# Fitting two helices to a calmodulin-related protein

Methionine, leucine and phenylalanine offer a binder plenty of nonpolar surface but little direction, while the polar groups scattered among them need precisely placed partners. That mixture is the problem posed by this largely helical site on a calmodulin-related protein from Anaeramoeba flamelloides. All structures and binding outcomes here come from computation, with nothing measured.

Target: MSLTNEQKENFRQSFNQFDQDGNGTIDAKELKDVFHKMGNPVTDEVVKNMIESADLDKSGTVDFDEFCKMMIKYEEQGREQALKQAFTMFDTDNSGFLEEGEIKNAMEKLGNTVTIEQVKEMIKQVDTDSDGKVSYEEFKKMM

Starting binder: NKELEETKKRVAKNRLRAVMAQGVYEVLKNEFVEKIENNELDKESKRDELGMVMYDFGFFMKAEETLEESIELYKKLQ

Co-folded model of the target and the binder:
Amino acid sequence: MSLTNEQKENFRQSFNQFDQDGNGTIDAKELKDVFHKMGNPVTDEVVKNMIESADLDKSGTVDFDEFCKMMIKYEEQGREQALKQAFTMFDTDNSGFLEEGEIKNAMEKLGNTVTIEQVKEMIKQVDTDSDGKVSYEEFKKMM
Amino acid sequence: NKELEETKKRVAKNRLRAVMAQGVYEVLKNEFVEKIENNELDKESKRDELGMVMYDFGFFMKAEETLEESIELYKKLQ
């Protein structure tokens, strides 16, 4: 399955987030460092398992070709389900909509300080039917 | 002025998108790490879920970059 030039550029930008020394591959140390920078330290064993599962040529690293194969498979076959799962976690009352309180709570849980007025303005920018809420369709459009 | 207000609205939209992207990434990453630690995934499933986590980490990082660019533009217009 071939990639478009736009897909390759997007995947290269994402790959570069992991390939910190620019050597063209992602090793266990680089992956661990990325998780650590995001405040989610993982053990060496967990990272080793991650690399081993992605390492099709058994080099001990993930190269750009392997990375792209994982990205395209997820984009085509799994991402919509993942987005639905995440939306359900934000929509704590299962209404099918994210209300200002749910968005504020989610933002604060993720380490973001916001006022309800700021959240209302954010919702207004994506809320096509002006009901003051974010539907799954509006959420999906942002993603 | 009109440009300042439009940029302010763009910052708000970009911030919501960045936070939602962060949430998607965090959900996927936390579940993947938990499944790895509990030995709940076979090799193919580990590769699939690593791809999910890496994809949405990249999307989140791009959303943050876009947000920061819009914030810088807003500051310049003030």

The binder has two helices joined by a loop. Each step makes substitutions in the current lead, which at first is the starting binder.

## Both helices against the target

Binder Phe32 (first helix) and Leu50 (second helix) rest on target Met50, and binder Phe60 on target Met38. Suppose F32P+L50E+F60V were present: would a poorer binder be predicted? Yes, a far poorer one. No reliable pose emerges. Proline disrupts helices, glutamate brings charge to a nonpolar contact and valine shortens another, so any of them could be responsible.

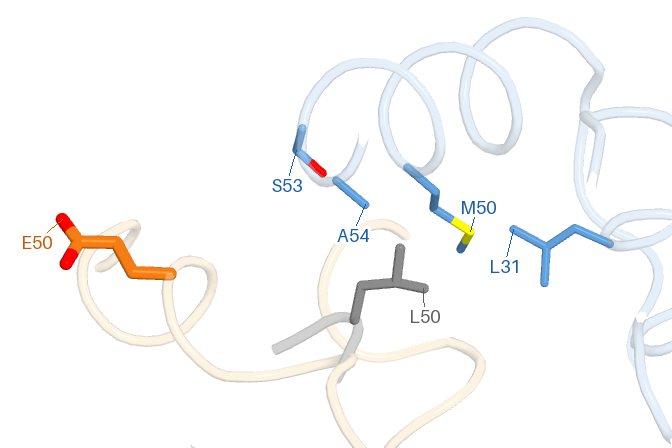
L50E is overlaid on the starting pose near target Leu31, Met50, Ser53 and Ala54, with the old side chain gray, the new one orange and target residues blue. Each close-up shows one of several predicted models, with close polar atoms joined by dashes; the text follows the consensus of the predictions, so the two can differ.

In the first helix, binder Met20 touches target Phe90 and Phe139. In the second, Arg47 lies along target Ser53, Ala54, Leu56 and Met70, and Leu50 meets target Met50. Would M20L+R47K+L50I be predicted to bind more weakly or more strongly? Probably neither; the predictions are roughly equal. Leu20 adds target Met142, Lys47 keeps only Ser53 and Leu56, and Ile50 holds Met50. Each substitution preserves its chemical class, which may explain the tolerance.

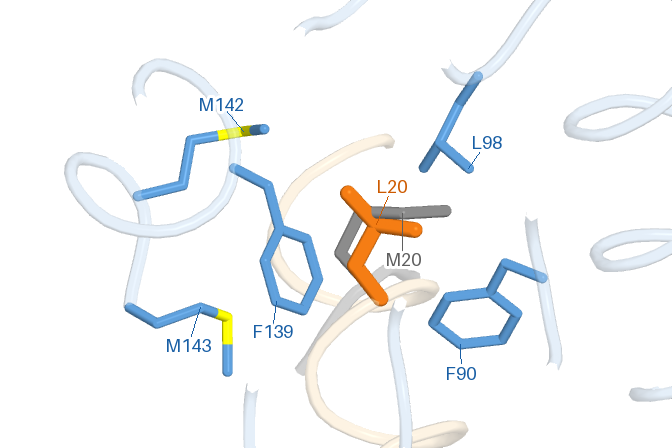
M20L is shown with target Phe90, Phe139 and Met142.

## The first helix and its neighbours

Binder Leu16 sits among target Met122, Val126 and Met142, Arg17 touches Met142, and Glu26 touches Leu110. Were the binder to carry L16Y+R17Y+E26A, how would it fare in the model? Likely far worse than the current lead. Tyr16 loses Met142, Tyr17 spans Val126 and Met142, and Ala26 only grazes Leu110. Adjacent bulky rings may prevent the helix from seating well.

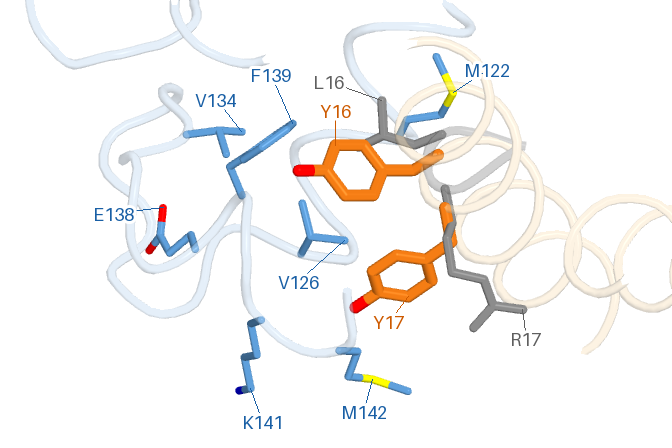
L16Y+R17Y is shown with target Met122, Val126 and Met142.

Binder Arg15 hydrogen-bonds to the backbone of target Thr113 and touches Met122. Binder Ile36 meets target Val46 and Asn49, and second-helix Phe59 meets Met143. Does R15Y+I36V+F59K improve on the current lead? No, predicted binding declines. Tyr15 keeps Met122, reaches Met107 and Val114, and trades the Thr113 bond for one to Asn112. Val36 loses Val46, however, and Lys59 leaves Met143 for the like-charged Arg79, which may outweigh the gains.

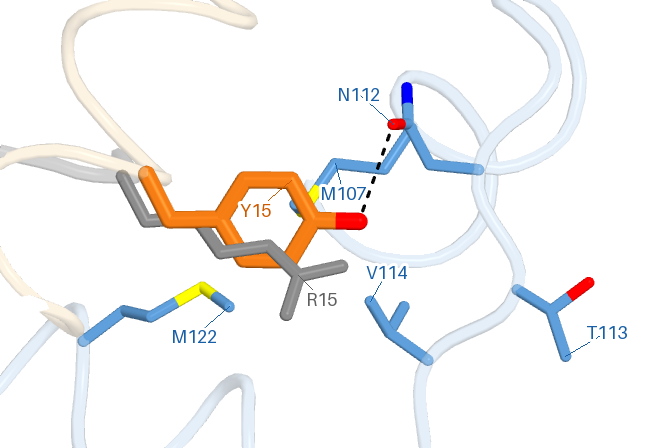
R15Y is shown with target Met107, Asn112, Thr113, Val114 and Met122.

## Along the methionine-rich surface

On the binder's second helix, Arg47 spans target Ser53, Ala54, Leu56 and Met70, Met52 touches Tyr74, and Met61 touches Gln17 and Met38. Does R47H+M52L+M61L favour predicted binding or disfavour it? It disfavours it. Leu52 adds target Arg79 and Ala82, and Leu61 keeps its partners. His47 loses Ala54 and Leu56, and binder Glu44 loses its salt bridge to target Lys73. Histidine may lack the reach that arginine and lysine share.

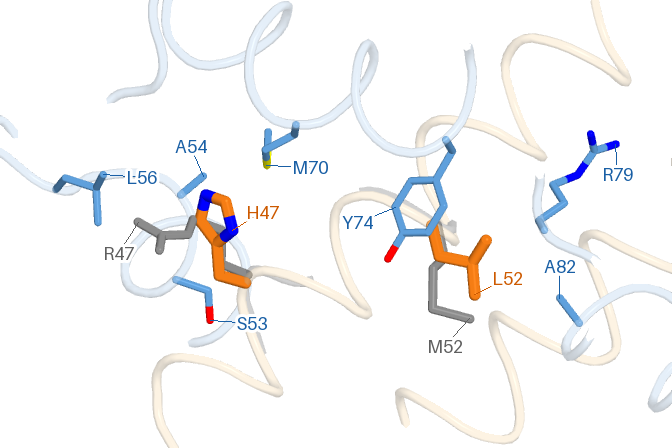
R47H+M52L is shown with target Ser53, Leu56, Met70 and Tyr74.

Binder Met20 contacts target Phe90 and Phe139, first-helix Lys29 touches Phe35 and hydrogen-bonds to Asn40, and Met61 meets Gln17 and Met38. Is M20N+K29R+M61L expected to be a poorer binder than the current lead? Yes, it is predicted to be much poorer. Asn20 retains only Phe139, Arg29 touches Asn40 without the bond, and Leu61 loses Met38. A polar amide in an aromatic pocket is a plausible culprit, since leucine was tolerated there.

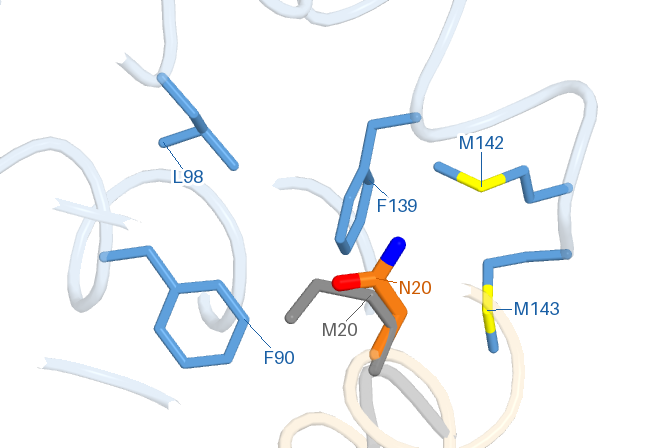
M20N is shown with target Phe90, Leu98 and Phe139.

In the binder's first helix, Val27 touches target Met89, and Ile36 touches Val46 and Asn49. Suppose V27L+I36L were present: would a poorer binder be expected? No, the prediction is for a better one, and it becomes the current lead. Leu27 extends to target Gln85 and Ala86 as well as Met89, while Leu36 shifts onto Met50. Leucine also suits helices better than the beta-branched residues it replaces, so both reach and helix stability may contribute.

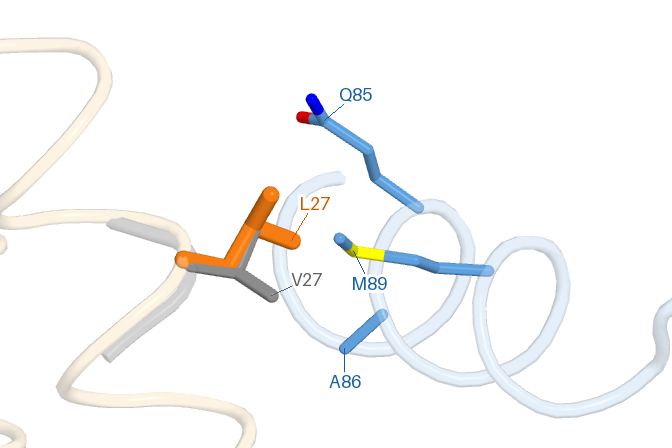
V27L is shown with target Gln85, Ala86 and Met89.

Along that helix, Leu27 now covers target Gln85, Ala86 and Met89, Phe32 rests on Met50, and Glu37 touches Val46. Would L27Q+F32N+E37R be expected to bind more weakly or more strongly? More weakly, the model predicts. Gln27 only brushes Met89, and Asn32 finds no lasting partner. Arg37 gains hydrogen bonds to target Asn40 and the Pro41 backbone, but these apparently cannot repay the lost nonpolar contact.

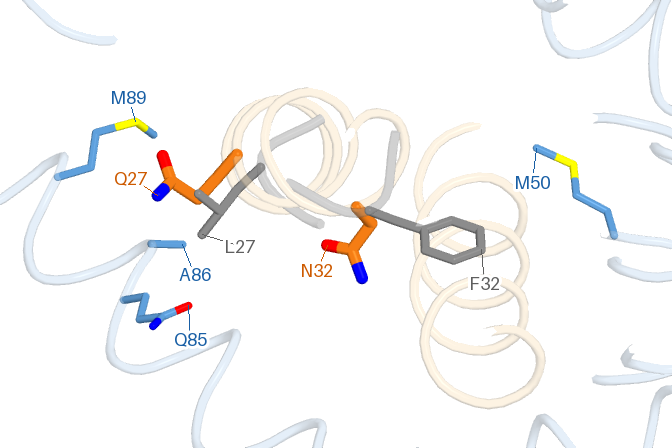
L27Q+F32N is shown with target Met50, Gln85, Ala86 and Met89.

## Around the target's aromatic residues

First-helix Val19 touches target Met107. On the second helix, Asp48 forms a salt bridge with target Lys73, and Phe57 meets Phe18, Val34 and Met38. Were the binder to carry V19F+D48F+F57L, how would it fare in the model? Likely better, and this variant becomes the current lead. Phe19 adds target Phe90, Ala106 and Leu110. Phe48 gives up the salt bridge to lie along Lys73, Tyr74 and Gln77, and Leu57 adds Phe35. Broader nonpolar burial is the probable benefit, though no substitution can be credited alone.

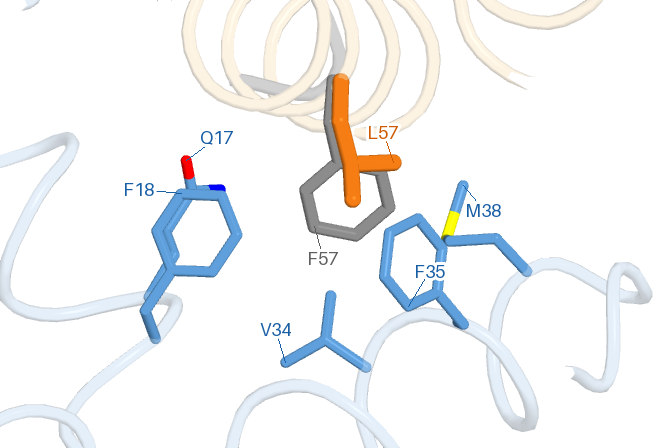
F57L is shown with target Phe18, Val34, Phe35 and Met38.

Binder Arg15 bonds to the backbone of target Thr113 and touches Met122. Second-helix Tyr55 lies among target Met71, Tyr74, Glu75 and Arg79, hydrogen-bonding to Glu75. Does R15A+Y55R improve on the current lead? No, predicted binding falls sharply, and the model cannot place the binder with confidence. Alanine cannot make the arginine's side-chain bond, while Arg55 replaces a ring with positive charge near target Arg79. Either could matter.

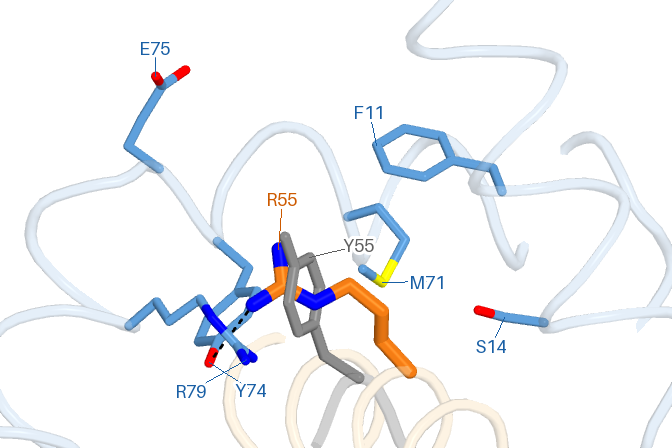
Y55R is shown with target Met71, Tyr74, Glu75 and Arg79.

First-helix Val24 nestles among target Leu83, Ala86 and Met143. Binder Lys46 touches target Ser53 and bonds to Asn49, and Phe48 lies along Lys73, Tyr74 and Gln77. Does V24W+K46L+F48Y favour modelled binding or disfavour it? It strongly disfavours it, leaving no dependable pose. Tryptophan may simply be too large for the space valine occupies, although the other substitutions could contribute.

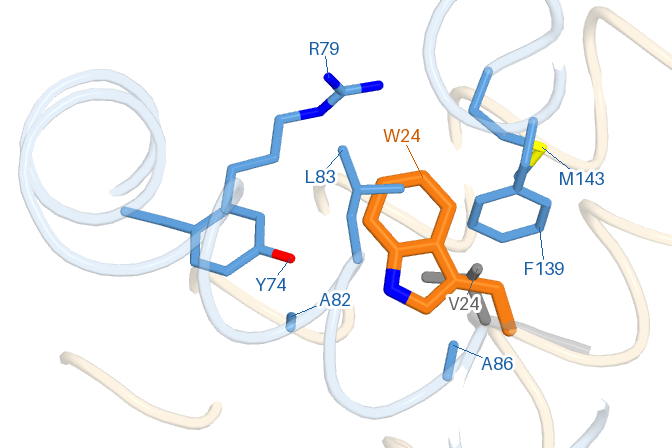
V24W is shown with target Leu83, Ala86 and Met143.

## Near Asn40, Met50 and Tyr74 of the target

Binder Glu26 now touches target Asn40, while Phe32 and Phe60 cover target Met50 and Met38. Is E26Y+F32E+F60K predicted to be a poorer binder than the current lead? Yes, far poorer in the model, which settles on no credible complex. Charged groups replace rings that covered methionines, and burying them would probably be costly. The effect of Tyr26 cannot be separated.

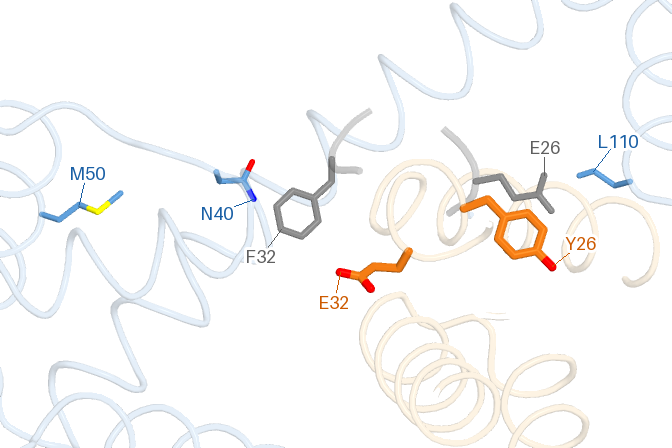
E26Y+F32E is shown with target Asn40, Met50 and Leu110.

In the first helix, Lys9 touches target Gln125, and Gln22 hydrogen-bonds to Asn112 and the Leu110 backbone. Binder Met52 rests on target Tyr74. Suppose K9Q+Q22S+M52L were present: would a poorer binder be predicted? Yes, a much poorer one is expected. Gln9 keeps its partner and Leu52 adds target Arg79, but Ser22 makes no stable contact. Serine seems too short to reach the target's loop, though Leu52, also present in an earlier losing step, may share the blame.

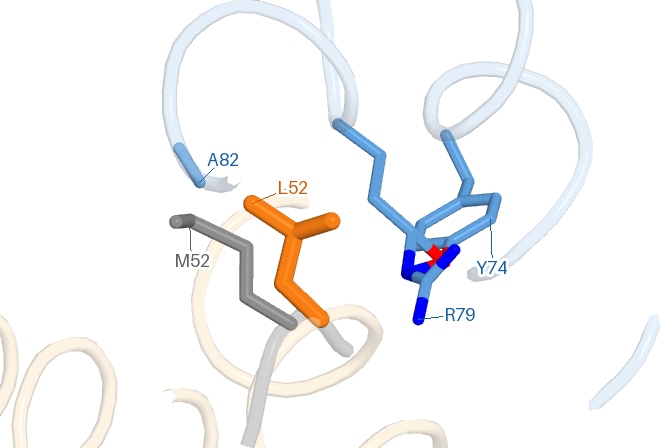
M52L is shown with target Tyr74, Arg79 and Ala82.

Binder Lys29 lies against target Phe35 and Asn40. On the second helix, Lys46 touches target Ser53 and bonds to Asn49, and Gly58 hardly reaches Ser14, Gln17 and Phe18. Would K29F+K46A+G58S be predicted to bind more weakly or more strongly? More strongly, by the prediction, making this the current lead. Phe29 adds target Val42 and Met50, Ala46 sits against Ser53 and Ala54, and Ser58 hydrogen-bonds to Ser14 and Gln17. Together they appear to fill nonpolar space, allow a close approach and satisfy polar groups.

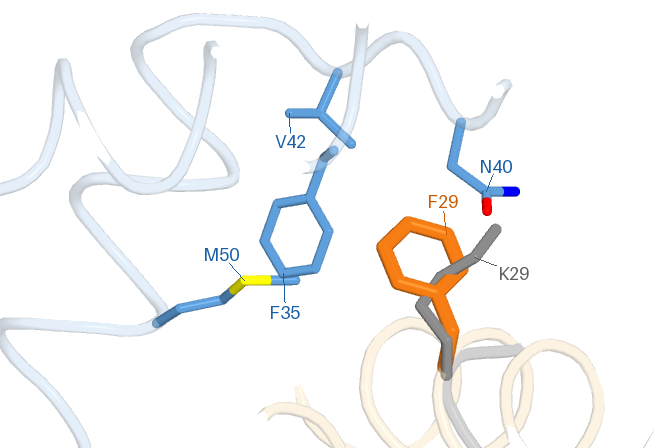
K29F is shown with target Phe35, Asn40, Val42 and Met50.

## The second helix and adjoining positions

Binder Met52 touches target Tyr74, while Glu64 and Glu65 only skim target Met38 and Gln17. Were the binder to carry M52K+E64A+E65F, how would it fare in the model? Likely on par with the current lead, which stays. Lys52 keeps Tyr74, presumably through its hydrocarbon stem. Ala64 remains marginal and Phe65 finds no steady partner, so these positions seem peripheral.

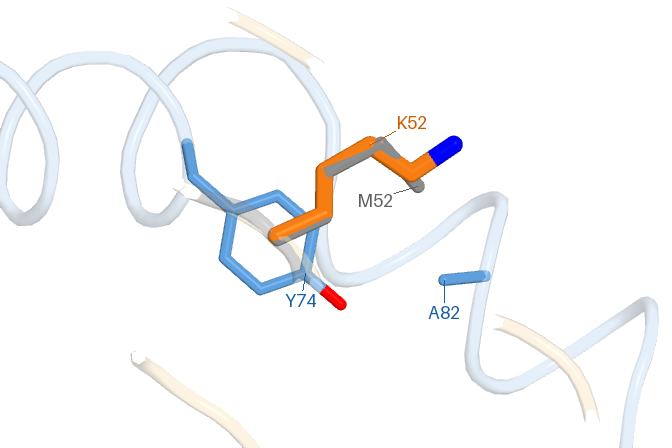
M52K is shown with target Tyr74 and Ala82.

Binder Leu28 grazes target Tyr74 and Ala82, Phe32 covers Met50, and Ala46 meets Ser53 and Ala54. Does L28K+F32W+A46S improve on the current lead? No, computed binding declines. Lys28 touches Ala82 and bonds to target Gln85, and Trp32 keeps Met50. However, Ser46 loses Ala54, and binder Phe29 loses Met50. The larger ring may displace its neighbour, or the hydroxyl may spoil a close fit.

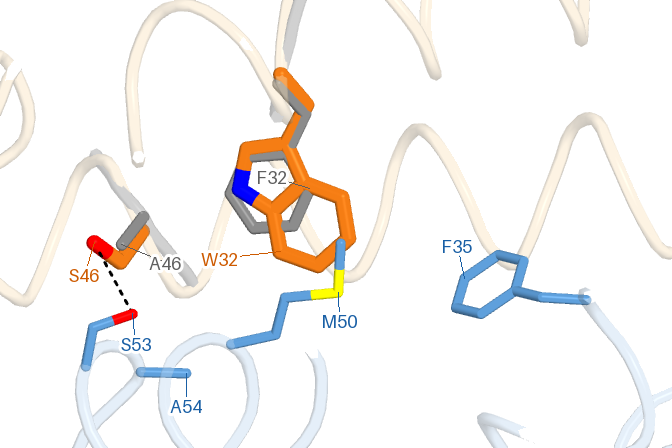
A46S+F32W is shown with target Phe35, Met50, Ser53 and Ala54.

Binder Met20 now contacts target Phe90, Leu98, Phe139 and Met142. Asp42, in the binder's loop, has no regular partner, and Met52 touches target Tyr74. Does M20F+D42N+M52K favour computed binding or disfavour it? Neither, it seems, so the current lead stays. Phe20 adds target Val134, Asn42 brushes Ser53, and Lys52 keeps Tyr74. The pocket around position 20 seems to accept nonpolar side chains of varied shape.

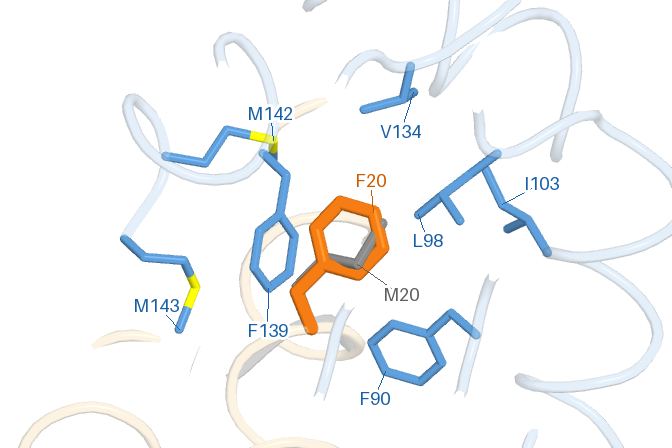
M20F is shown with target Phe90, Leu98, Val134, Phe139 and Met142.

Binder Leu16 sits among target Ile103, Met122, Val126 and Met142, and Phe29 spans Phe35, Asn40, Val42 and Met50. Second-helix Met54 reaches target Phe18, Ile26, Leu31 and Phe67. Is L16Y+F29N+M54W expected to be a poorer binder than the current lead? Yes, it is predicted to be far poorer. Tyr16 trades Ile103 for Val134, and Asn29 keeps only Phe35. Trp54 loses Ile26 while gaining target Ala54, Val62 and Met70. Lost coverage at position 29 and crowding by the larger rings are both plausible causes.

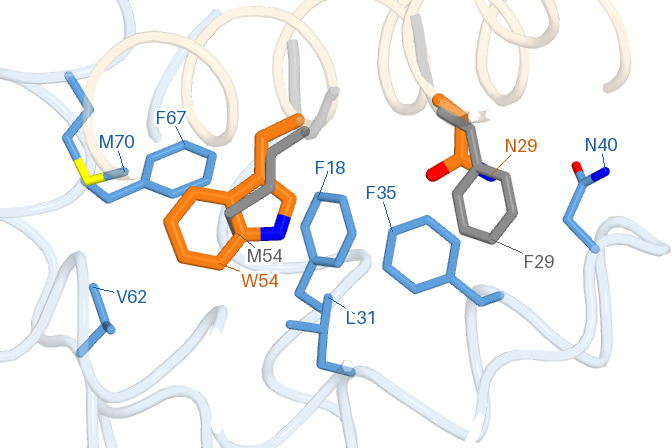
M54W+F29N is shown with target Phe18, Leu31, Phe35, Asn40 and Phe67.

## What this target wants

The best design carries V19F+V27L+K29F+I36L+K46A+D48F+F57L+G58S. It is predicted to bind far better than the starting binder, with a confidently modelled interface.

Final binder: NKELEETKKRVAKNRLRAFMAQGVYELLFNEFVEKLENNELDKESARFELGMVMYDLSFFMKAEETLEESIELYKKLQ

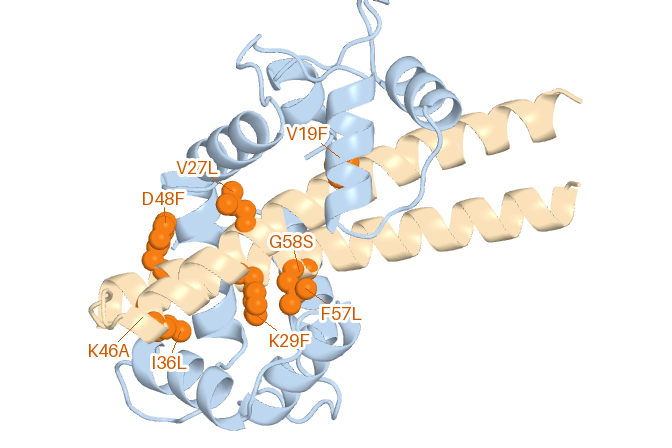
The final complex is shown with the target pale blue, the binder pale orange and side chains that differ from the start as orange spheres.

Because substitutions came in groups, preferences at single positions are inferences. On the binder's first helix, the predictions favour leucine at 16, 27 and 36, phenylalanine at 19, 29 and 32, and a compact valine at 24. Position 20 accepts methionine, leucine or phenylalanine. On the second helix, they favour alanine at 46, a long basic side chain at 47, rings at 48, 55, 59 and 60, and aliphatic side chains at 50, 54 and 57.

The favoured polar contacts come from binder Arg15 and Gln22 to the target around Leu110 to Thr113, from Tyr55 to target Glu75, and from Ser58 to target Ser14 and Gln17. Binder positions 42, 64 and 65 appear permissive, and 52 accepts lysine.

The predictions argue against charges or short amides in place of the nonpolar anchors, proline within a helix, serine at 22, and oversized rings at 16, 24, 32 or 54. They favour covering the target's methionines and aromatic rings with side chains sized to the available space.